# Which mutations help a minibinder grip an Hcp-like protein?

The target is a type VI secretion system Hcp-like protein from Reinekea. Proteins of the Hcp family form rings that stack into the tube of a bacterial injection machine.

Target sequence: MAGLLNISSSSGPVVENNVLFDMRHGLGLGGIQTDARGWVTVNDAFSASNQTLRHQTLQLVRAVDAFTPRLMSALTNYELFPKVEVVWHWVNKETDAVEYDYRIVLDDAQLIYAAPWDFISDDGILKELLTFSYREISWKYLGPEPGTGDFISEASSEGFF

The binder is a minibinder of 87 residues.

Starting design: STYIAYVEAYPDKNSDDSIIDVDIEIDDLTVEEKYDLVDKVKDALREELDDDSIKLQGGYVDREEGILELRFKSSRKVKATFTLEVN

Modelled complex:
Amino acid sequence: MAGLLNISSSSGPVVENNVLFDMRHGLGLGGIQTDARGWVTVNDAFSASNQTLRHQTLQLVRAVDAFTPRLMSALTNYELFPKVEVVWHWVNKETDAVEYDYRIVLDDAQLIYAAPWDFISDDGILKELLTFSYREISWKYLGPEPGTGDFISEASSEGFF
Amino acid sequence: STYIAYVEAYPDKNSDDSIIDVDIEIDDLTVEEKYDLVDKVKDALREELDDDSIKLQGGYVDREEGILELRFKSSRKVKATFTLEVN
């Protein structure tokens, strides 16, 4: 199940329910290493006595489309997005009941890198890699408990790259 | 829509934090509306109590009774009982 991207500017939505081809994010104690393209590589988060929590920027791949120039403008103008989120949800087709909804939410996010995703692919879709920094990340979950109702939980963490 | 939040805040016996319990009567809300209401309640509590440390610990929707139950934590000592309008 592919994640759906939402990007909100201070003046309203920019990207809504946009299907992602890939997304990568992580955080860890002791540090995280990335490759030259910004993808996470093997790191040695447990090799040092330093237990400082470090965040990666959020990295995603989407189709180049009509919103690409607006995103390039955001990059070049240092625009701050109040909210960027990626949503996974499942709805039971027989009952229309939500099976679960999971979200990663970035507050005060900034697009800090964008590039064509020049990749050998048989799907014929031109893609772009986008990288976001953030002030705060949240993980939010809503899912039904059989016979009783829905659980809601969340956590958040200040960004530290 | 406007919701009435019934709030009880009290010190946590097991820490230096306080617990803030909230009950809200709700109708049949979508997932987006539930997430939105939770965020609005958090923001309203932070404003009312002037306390940016308030974070959601967890929540539960009782579908049969139509009640949203939320528990927040605060890093401050709080003891209060009140209602709060949430739009």

Every structure here is a computed model, and whether a mutation helped, hurt or left binding alone was also judged by computation, not at the bench.

In the model, the starting design gripped the target with two elements, helix 1 and strand 3. On the helix, the binder's V31 packed against the target's V98 and D101, and E32 formed a salt bridge with R103. K34 lay against L142 and paired with D150. Y35 sat in the middle, D39 paired with K140, and K42 paired with E154. Strand 3 ran along a target strand, with backbone hydrogen bonds from the binder's G59 to I152 and from V61 to D150. Beside them, L56 rested on E154, and Y60 covered G149 and F151. R63, in the loop that follows, paired with D150.

So the target offers a mixed surface: nonpolar patches (V98, L142, F151, I152) between acidic residues (E99, D101, D150, E154) and a few basic ones (R103, K140).

## Trial 1: Y35W

Y35 is in the middle of helix 1. Its side chain hydrogen-bonded to the target's D101 and to the backbone of D101 and L142, and it packed on D101, R103, K140, Y141 and L142.

What the Y35W variant does to predicted binding, relative to the starting design, is improve it, so W35 was carried forward. The tryptophan kept a hydrogen bond to D101 but lost those to the target's backbone. It still packed on R103, K140, Y141 and L142, and it newly reached I152. The likely reason is its larger aromatic surface, which seems to have outweighed the lost hydrogen bonds.

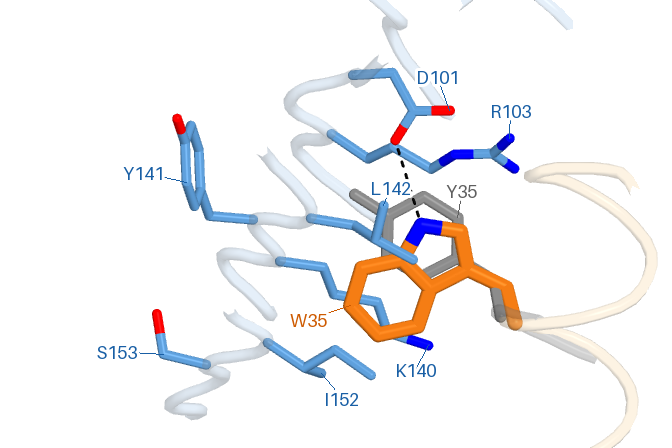
Close-up of Y35W, with the old side chain in gray, the new one in orange and the target's residues in blue, including D101, R103, K140, Y141, L142 and I152. Only one of the repeated predictions is pictured each time, with dashes for its possible hydrogen bonds; the description keeps to bonds found in a majority of the models.

## Trial 2: V31A and E64W

V31, near the start of helix 1, packed on the target's V98 and D101. E64, in the loop after strand 3, rested on T148.

As far as binding the target goes, V31A with E64W is predicted to be detrimental, and the working design stayed as it was. A31 touched only D101, and W64 found no steady contact at all. Elsewhere, K34 lost its salt bridge with D150. Alanine is smaller than valine and probably covers V98 less well, but the two mutations came together, so neither can be blamed alone.

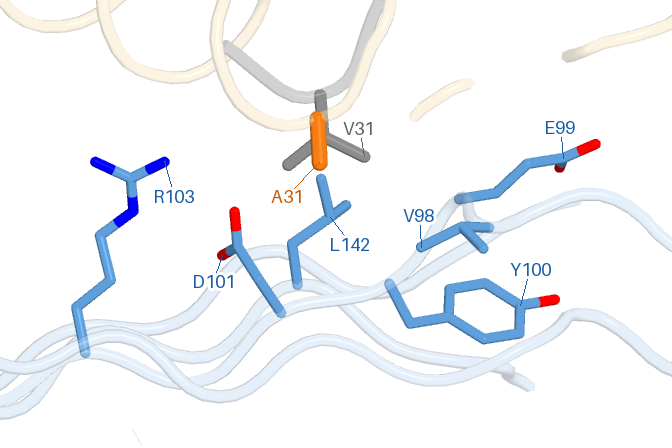
Close-up of V31A beside the target's V98, E99, Y100, D101, R103 and L142.

## Trial 3: K13E, W35Y and V78I

K13 and V78 are both in loops, and neither had steady contact with the target. W35 was the tryptophan from trial 1, hydrogen-bonded to D101 and packed on R103, K140, Y141, L142 and I152.

The modelled effect of this trio on target engagement was a reduction relative to the working design, which was kept. Y35 regained its hydrogen bonds to the backbone of D101 and L142 but gave up I152. E13 and I78 still touched nothing steadily. The result agrees with trial 1, where the same position was changed alone: the broader ring appears to be worth more here than the extra hydrogen bonds.

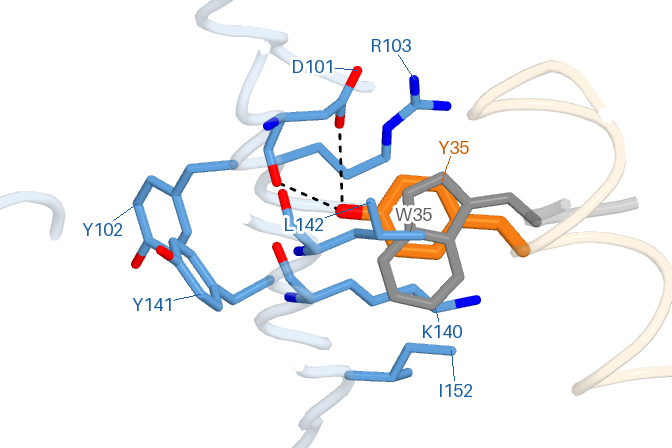
Close-up of W35Y beside the target's D101, Y102, R103, K140, Y141, L142 and I152.

## Trial 4: V31L, K34R and L70M

V31 packed on the target's V98 and D101. One helical turn along, K34 packed on L142 and paired with D150. L70, on strand 4, only grazed I152.

V31L, K34R and L70M against this target: predicted to be unfavorable, and by a wide margin. The working design did not change. The model could no longer place the binder with confidence, so there are no new contacts to interpret. On paper all three swaps are conservative, and nothing in the old contacts explains so large a drop or singles out one of them.

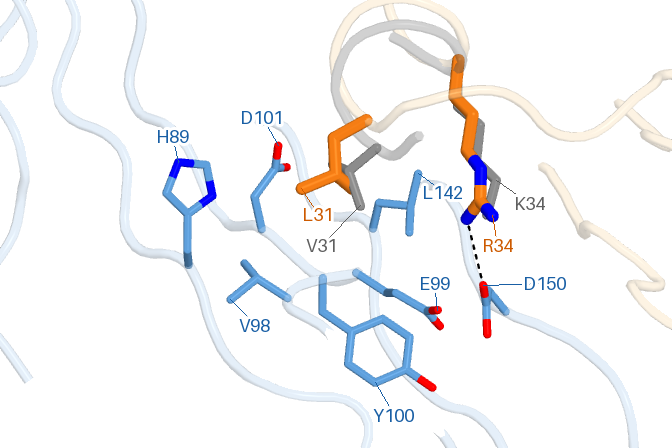
Close-up of V31L and K34R beside target residues including V98, E99, Y100, D101, L142 and D150.

## Trial 5: W35Y, Y60R and D62N

W35 had the contacts described in trial 3. Y60, on strand 3, packed on the target's E145, G149 and D150, and D62, at the end of the same strand, only brushed T148.

The predicted grip of this variant on the target loosens, and severely, so the working design was kept. Again the binder had no reliable placement. W35Y had also been part of the losing set in trial 3, but the drop there was smaller. That hints that Y60R, D62N or the combination did further harm, though this trial can't say which.

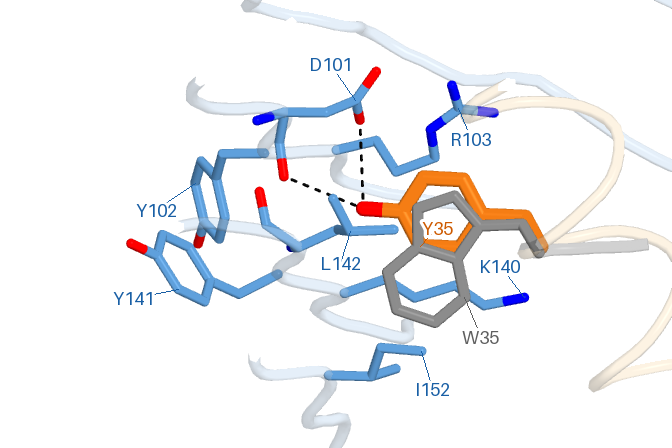
Close-up of W35Y beside the target's D101, Y102, R103, K140, Y141, L142 and I152.

## Trial 6: L56F

L56 is on strand 3, where it packed on the target's E154.

What L56F does to predicted binding, relative to the working design, is reduce it, so L56 stayed. F56 still packed on E154 and added I152. By contacts alone that looks like a gain, so they don't explain the result.

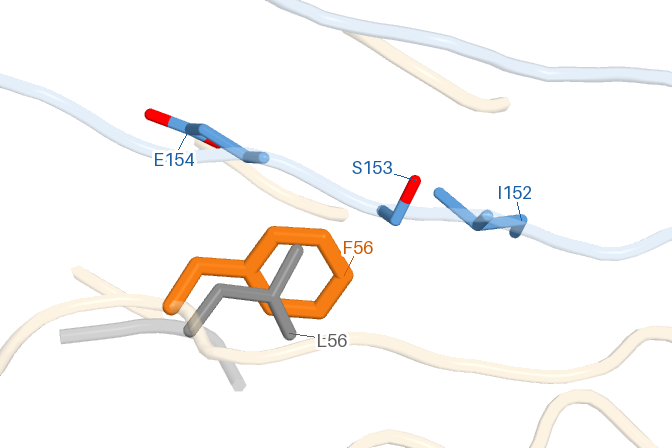
Close-up of L56F beside the target's I152, S153 and E154.

## Trial 7: D27E, L56F and G58Y

D27 is in a loop and had no steady contact. L56 packed on E154. G58, two residues along strand 3, only skimmed the target's I152 and S153.

As far as binding the target goes, this trio is predicted to be beneficial, and all three mutations were carried forward. F56 now packed on I152, S153 and E154, while Y58 covered F151 and S153. Q57, between them, formed a backbone hydrogen bond with E154, and V31 spread onto E99 and Y100. Y60 gave up G149. L56F alone had lost in trial 6, so its companions matter. Y58 is the likelier help, since it puts an aromatic ring against F151 and E27 touches nothing, but the trial doesn't prove it.

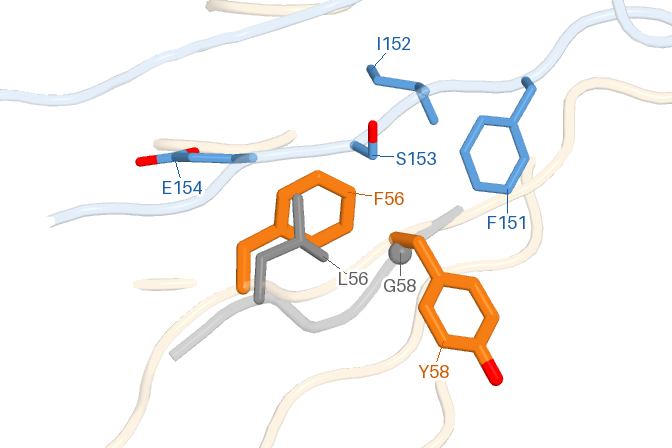
Close-up of L56F and G58Y beside the target's F151, I152, S153 and E154.

## Trial 8: E32R and F56E

E32, on helix 1, held a salt bridge with the target's R103. F56 packed on I152, S153 and E154.

The computed effect on target engagement was a large reduction relative to the working design, which stood. No dependable pose came out of the model. Charge offers a plausible reason: R32 would face the basic R103, and E56 would sit by the acidic E154. Which of the two did more damage is unknown.

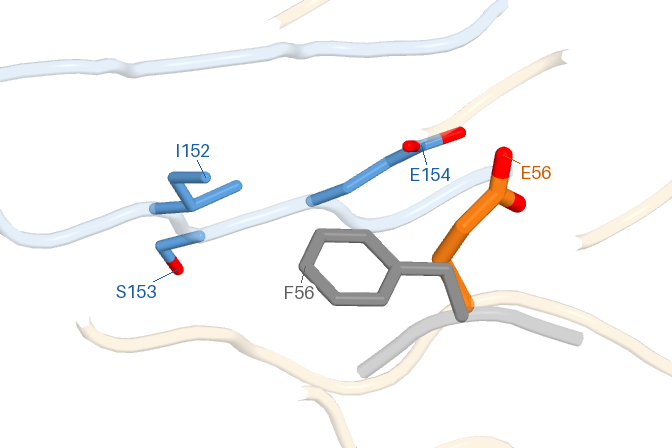
Close-up of F56E beside the target's I152, S153 and E154.

## Trial 9: Y60R and L70Q

Y60 now packed on the target's F151. L70, on strand 4, just touched I152.

Y60R and L70Q against this target: predicted to be strongly unfavorable, so neither was kept. R60 still lay on F151, and Q70 made only slight contact with E154. R63 even gained G149, and D39 no longer sat near the like-charged E154. Those shifts don't account for such a large loss.

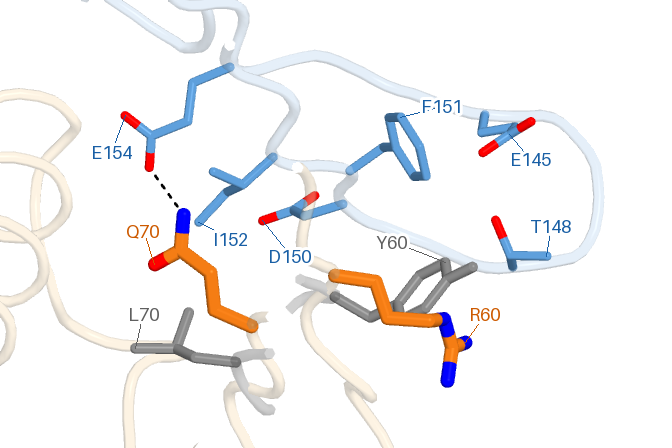
Close-up of Y60R and L70Q beside the target's E145, T148, D150, F151, I152 and E154.

## Trial 10: E32R and Y58M

E32 paired with the target's R103, and Y58 packed on F151 and S153.

The modelled grip of this variant on the target loosens by a wide margin, and the working design remained. R32 hardly met R103. M58 kept both of the tyrosine's contacts, while Y60 slid from F151 to G149. The lost salt bridge, with like charges in its place, is the most visible cause, though Y58M may have contributed.

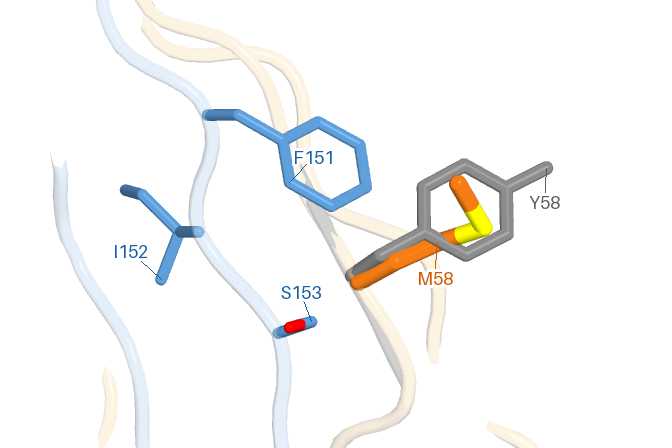
Close-up of Y58M beside the target's F151, I152 and S153.

## Trial 11: K34R and R63Q

K34 packed on the target's L142, having lost its salt bridge with D150 along the way. R63 paired with both E99 and D150.

What K34R with R63Q does to predicted binding, relative to the working design, is reduce it sharply, so both were dropped. R34 kept L142 and gained a salt bridge with D150. Q63 had no steady contact. Glutamine carries no charge and can't replace arginine's salt bridges, which probably explains at least part of the loss.

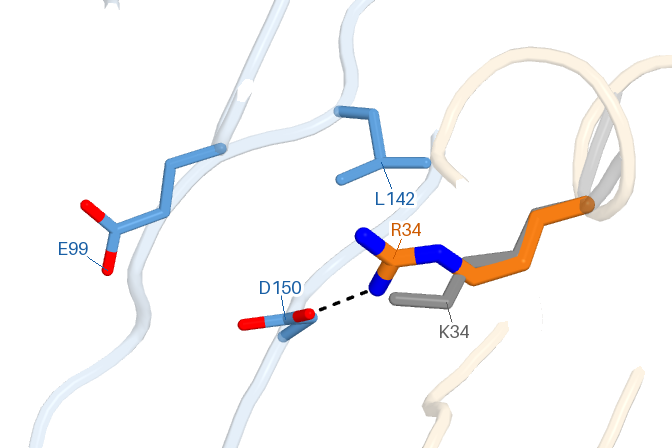
Close-up of K34R beside the target's E99, L142 and D150.

## Trial 12: G66L

G66 is on strand 4 and had no steady contact with the target.

As far as binding the target goes, G66L is predicted to be highly detrimental, and G66 was kept. The model gave no trustworthy pose. Contacts can't explain this, as there were none to lose. Leucine is far bulkier than glycine, so trouble inside the binder itself is possible, but that is only a guess.

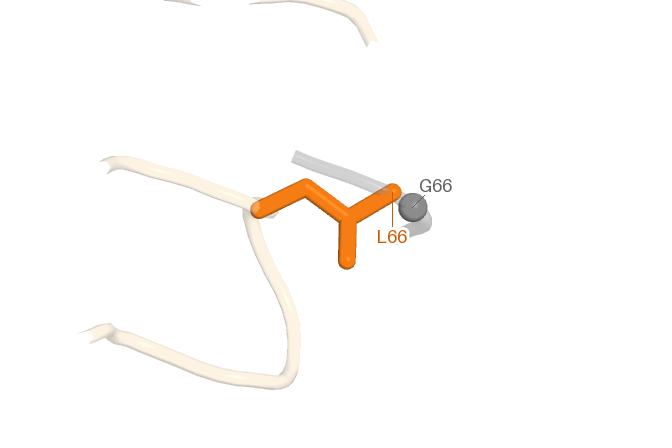
Close-up of G66L, with the variant laid onto the earlier design's pose and no target residue near enough to be drawn.

## Trial 13: K55R, Y58F and L70I

K55, on strand 3, barely met the target's S156. Y58 packed on F151 and S153, and L70 grazed I152.

The predicted effect on target engagement was a large reduction relative to the working design, which was left alone. F58 held F151 but lost S153, and neither R55 nor I70 had a steady contact. The losses spread further: D39 dropped its salt bridge with K140, Q57 its backbone hydrogen bond with E154, and Y60 its packing on F151. That broad loosening fits the result, but the trial doesn't show which mutation began it.

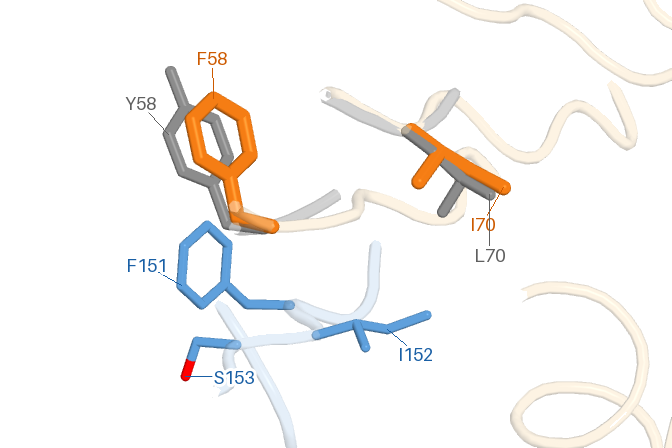
Close-up of Y58F and L70I beside the target's F151, I152 and S153.

## Trial 14: K34I and R76K

K34 packed on the target's L142. R76, in a loop, touched nothing steadily.

K34I and R76K against this target: predicted to be favorable, and both were carried forward. I34 still packed on L142, and K76 remained clear of the target. V61 shifted its packing from D150 to I152, and R63 gained a hydrogen bond to the backbone of E99. A nonpolar side chain probably suits L142 better than a charged one, though R76K came along too.

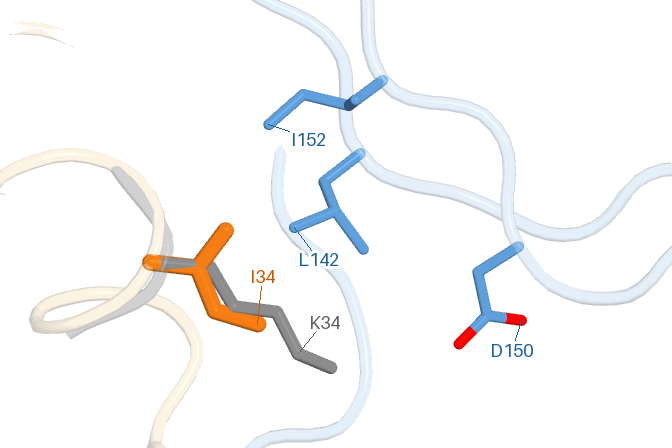
Close-up of K34I beside the target's L142, D150 and I152.

## Trial 15: Y58G

Y58 packed on the target's F151 and S153.

The predicted grip of the Y58G variant loosens dramatically, so Y58 stayed. G58 scarcely met I152 and S153. Y60 and V61 picked up contacts with G149 and D150, but V31 lost E99 and Q57 lost its backbone hydrogen bond with E154. Glycine has no side chain to cover F151, the likely reason. As the only change made, it shows that the working design depends on Y58 in the model.

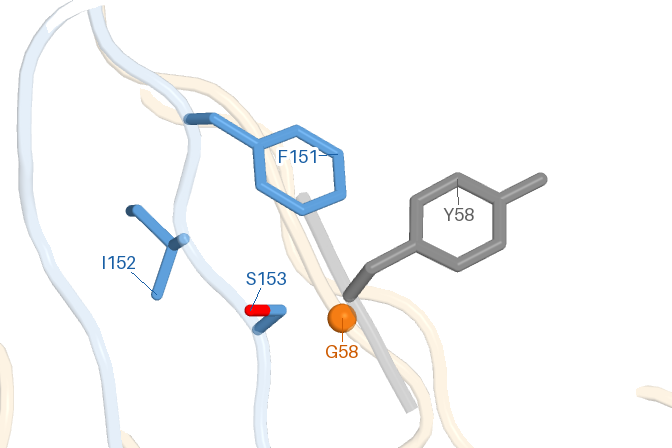
Close-up of Y58G beside the target's F151, I152 and S153.

## Trial 16: V31R and G59A

V31 packed on the target's V98, E99, Y100 and D101. G59 shared a backbone hydrogen bond with I152.

What V31R with G59A does to predicted binding, relative to the working design, is reduce it heavily, and neither was kept. The binder's placement became unreliable, so no new contacts can be read. Arginine swaps a compact nonpolar side chain for a long charged one, a poor match for V98, but G59A could be equally responsible.

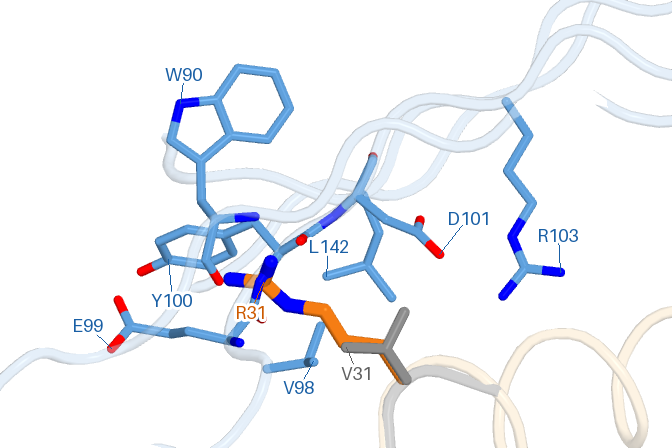
Close-up of V31R, with the variant laid onto the earlier design's pose, beside target residues including V98, E99, Y100, D101 and R103.

## The best design

The overall best is the working design from trial 14, predicted to bind far better than the starting design. It carries D27E, K34I, Y35W, L56F, G58Y and R76K.

Final design: STYIAYVEAYPDKNSDDSIIDVDIEIEDLTVEEIWDLVDKVKDALREELDDDSIKFQYGYVDREEGILELRFKSSKKVKATFTLEVN

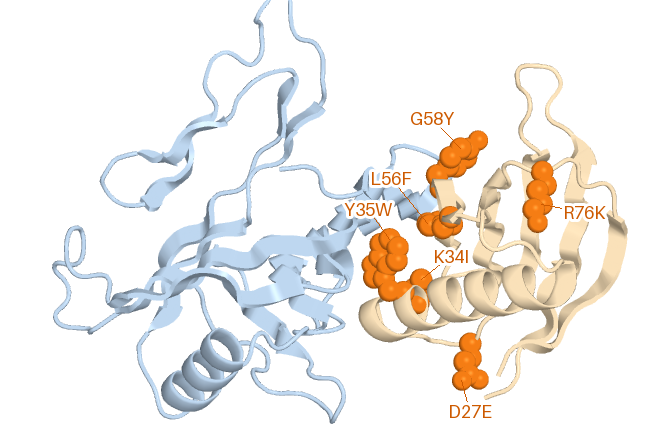
The whole final complex, with the target in pale blue, the binder in pale orange and the side chains that differ from the start as orange spheres.

## What this target wants from a binder

The predictions favor a helix and a strand working together. On the helix, position 35 wants a broad aromatic: tryptophan beat tyrosine when changed alone. Position 34 seems to prefer a nonpolar side chain against L142, and position 31 a compact one. Alanine, leucine and arginine at 31 all lost, though always with other mutations. Position 32 should stay acidic to pair with R103, since both sets containing E32R fell far behind.

On the strand, Y58 is the best-supported contact, because removing it alone was very costly. Phenylalanine at 56 looks useful only in company: it lost alone and won beside Y58. Y60 is worth keeping over arginine, with the caveat that Y60R was never tried alone. R63 suits the acidic pair E99 and D150, and its replacement by glutamine was also tested only in company.

What to avoid is like charge facing R103 or E154, and bulk at G66, even though it lies away from the target. L70 is best left alone too: every set that changed it lost, for reasons the contacts don't reveal.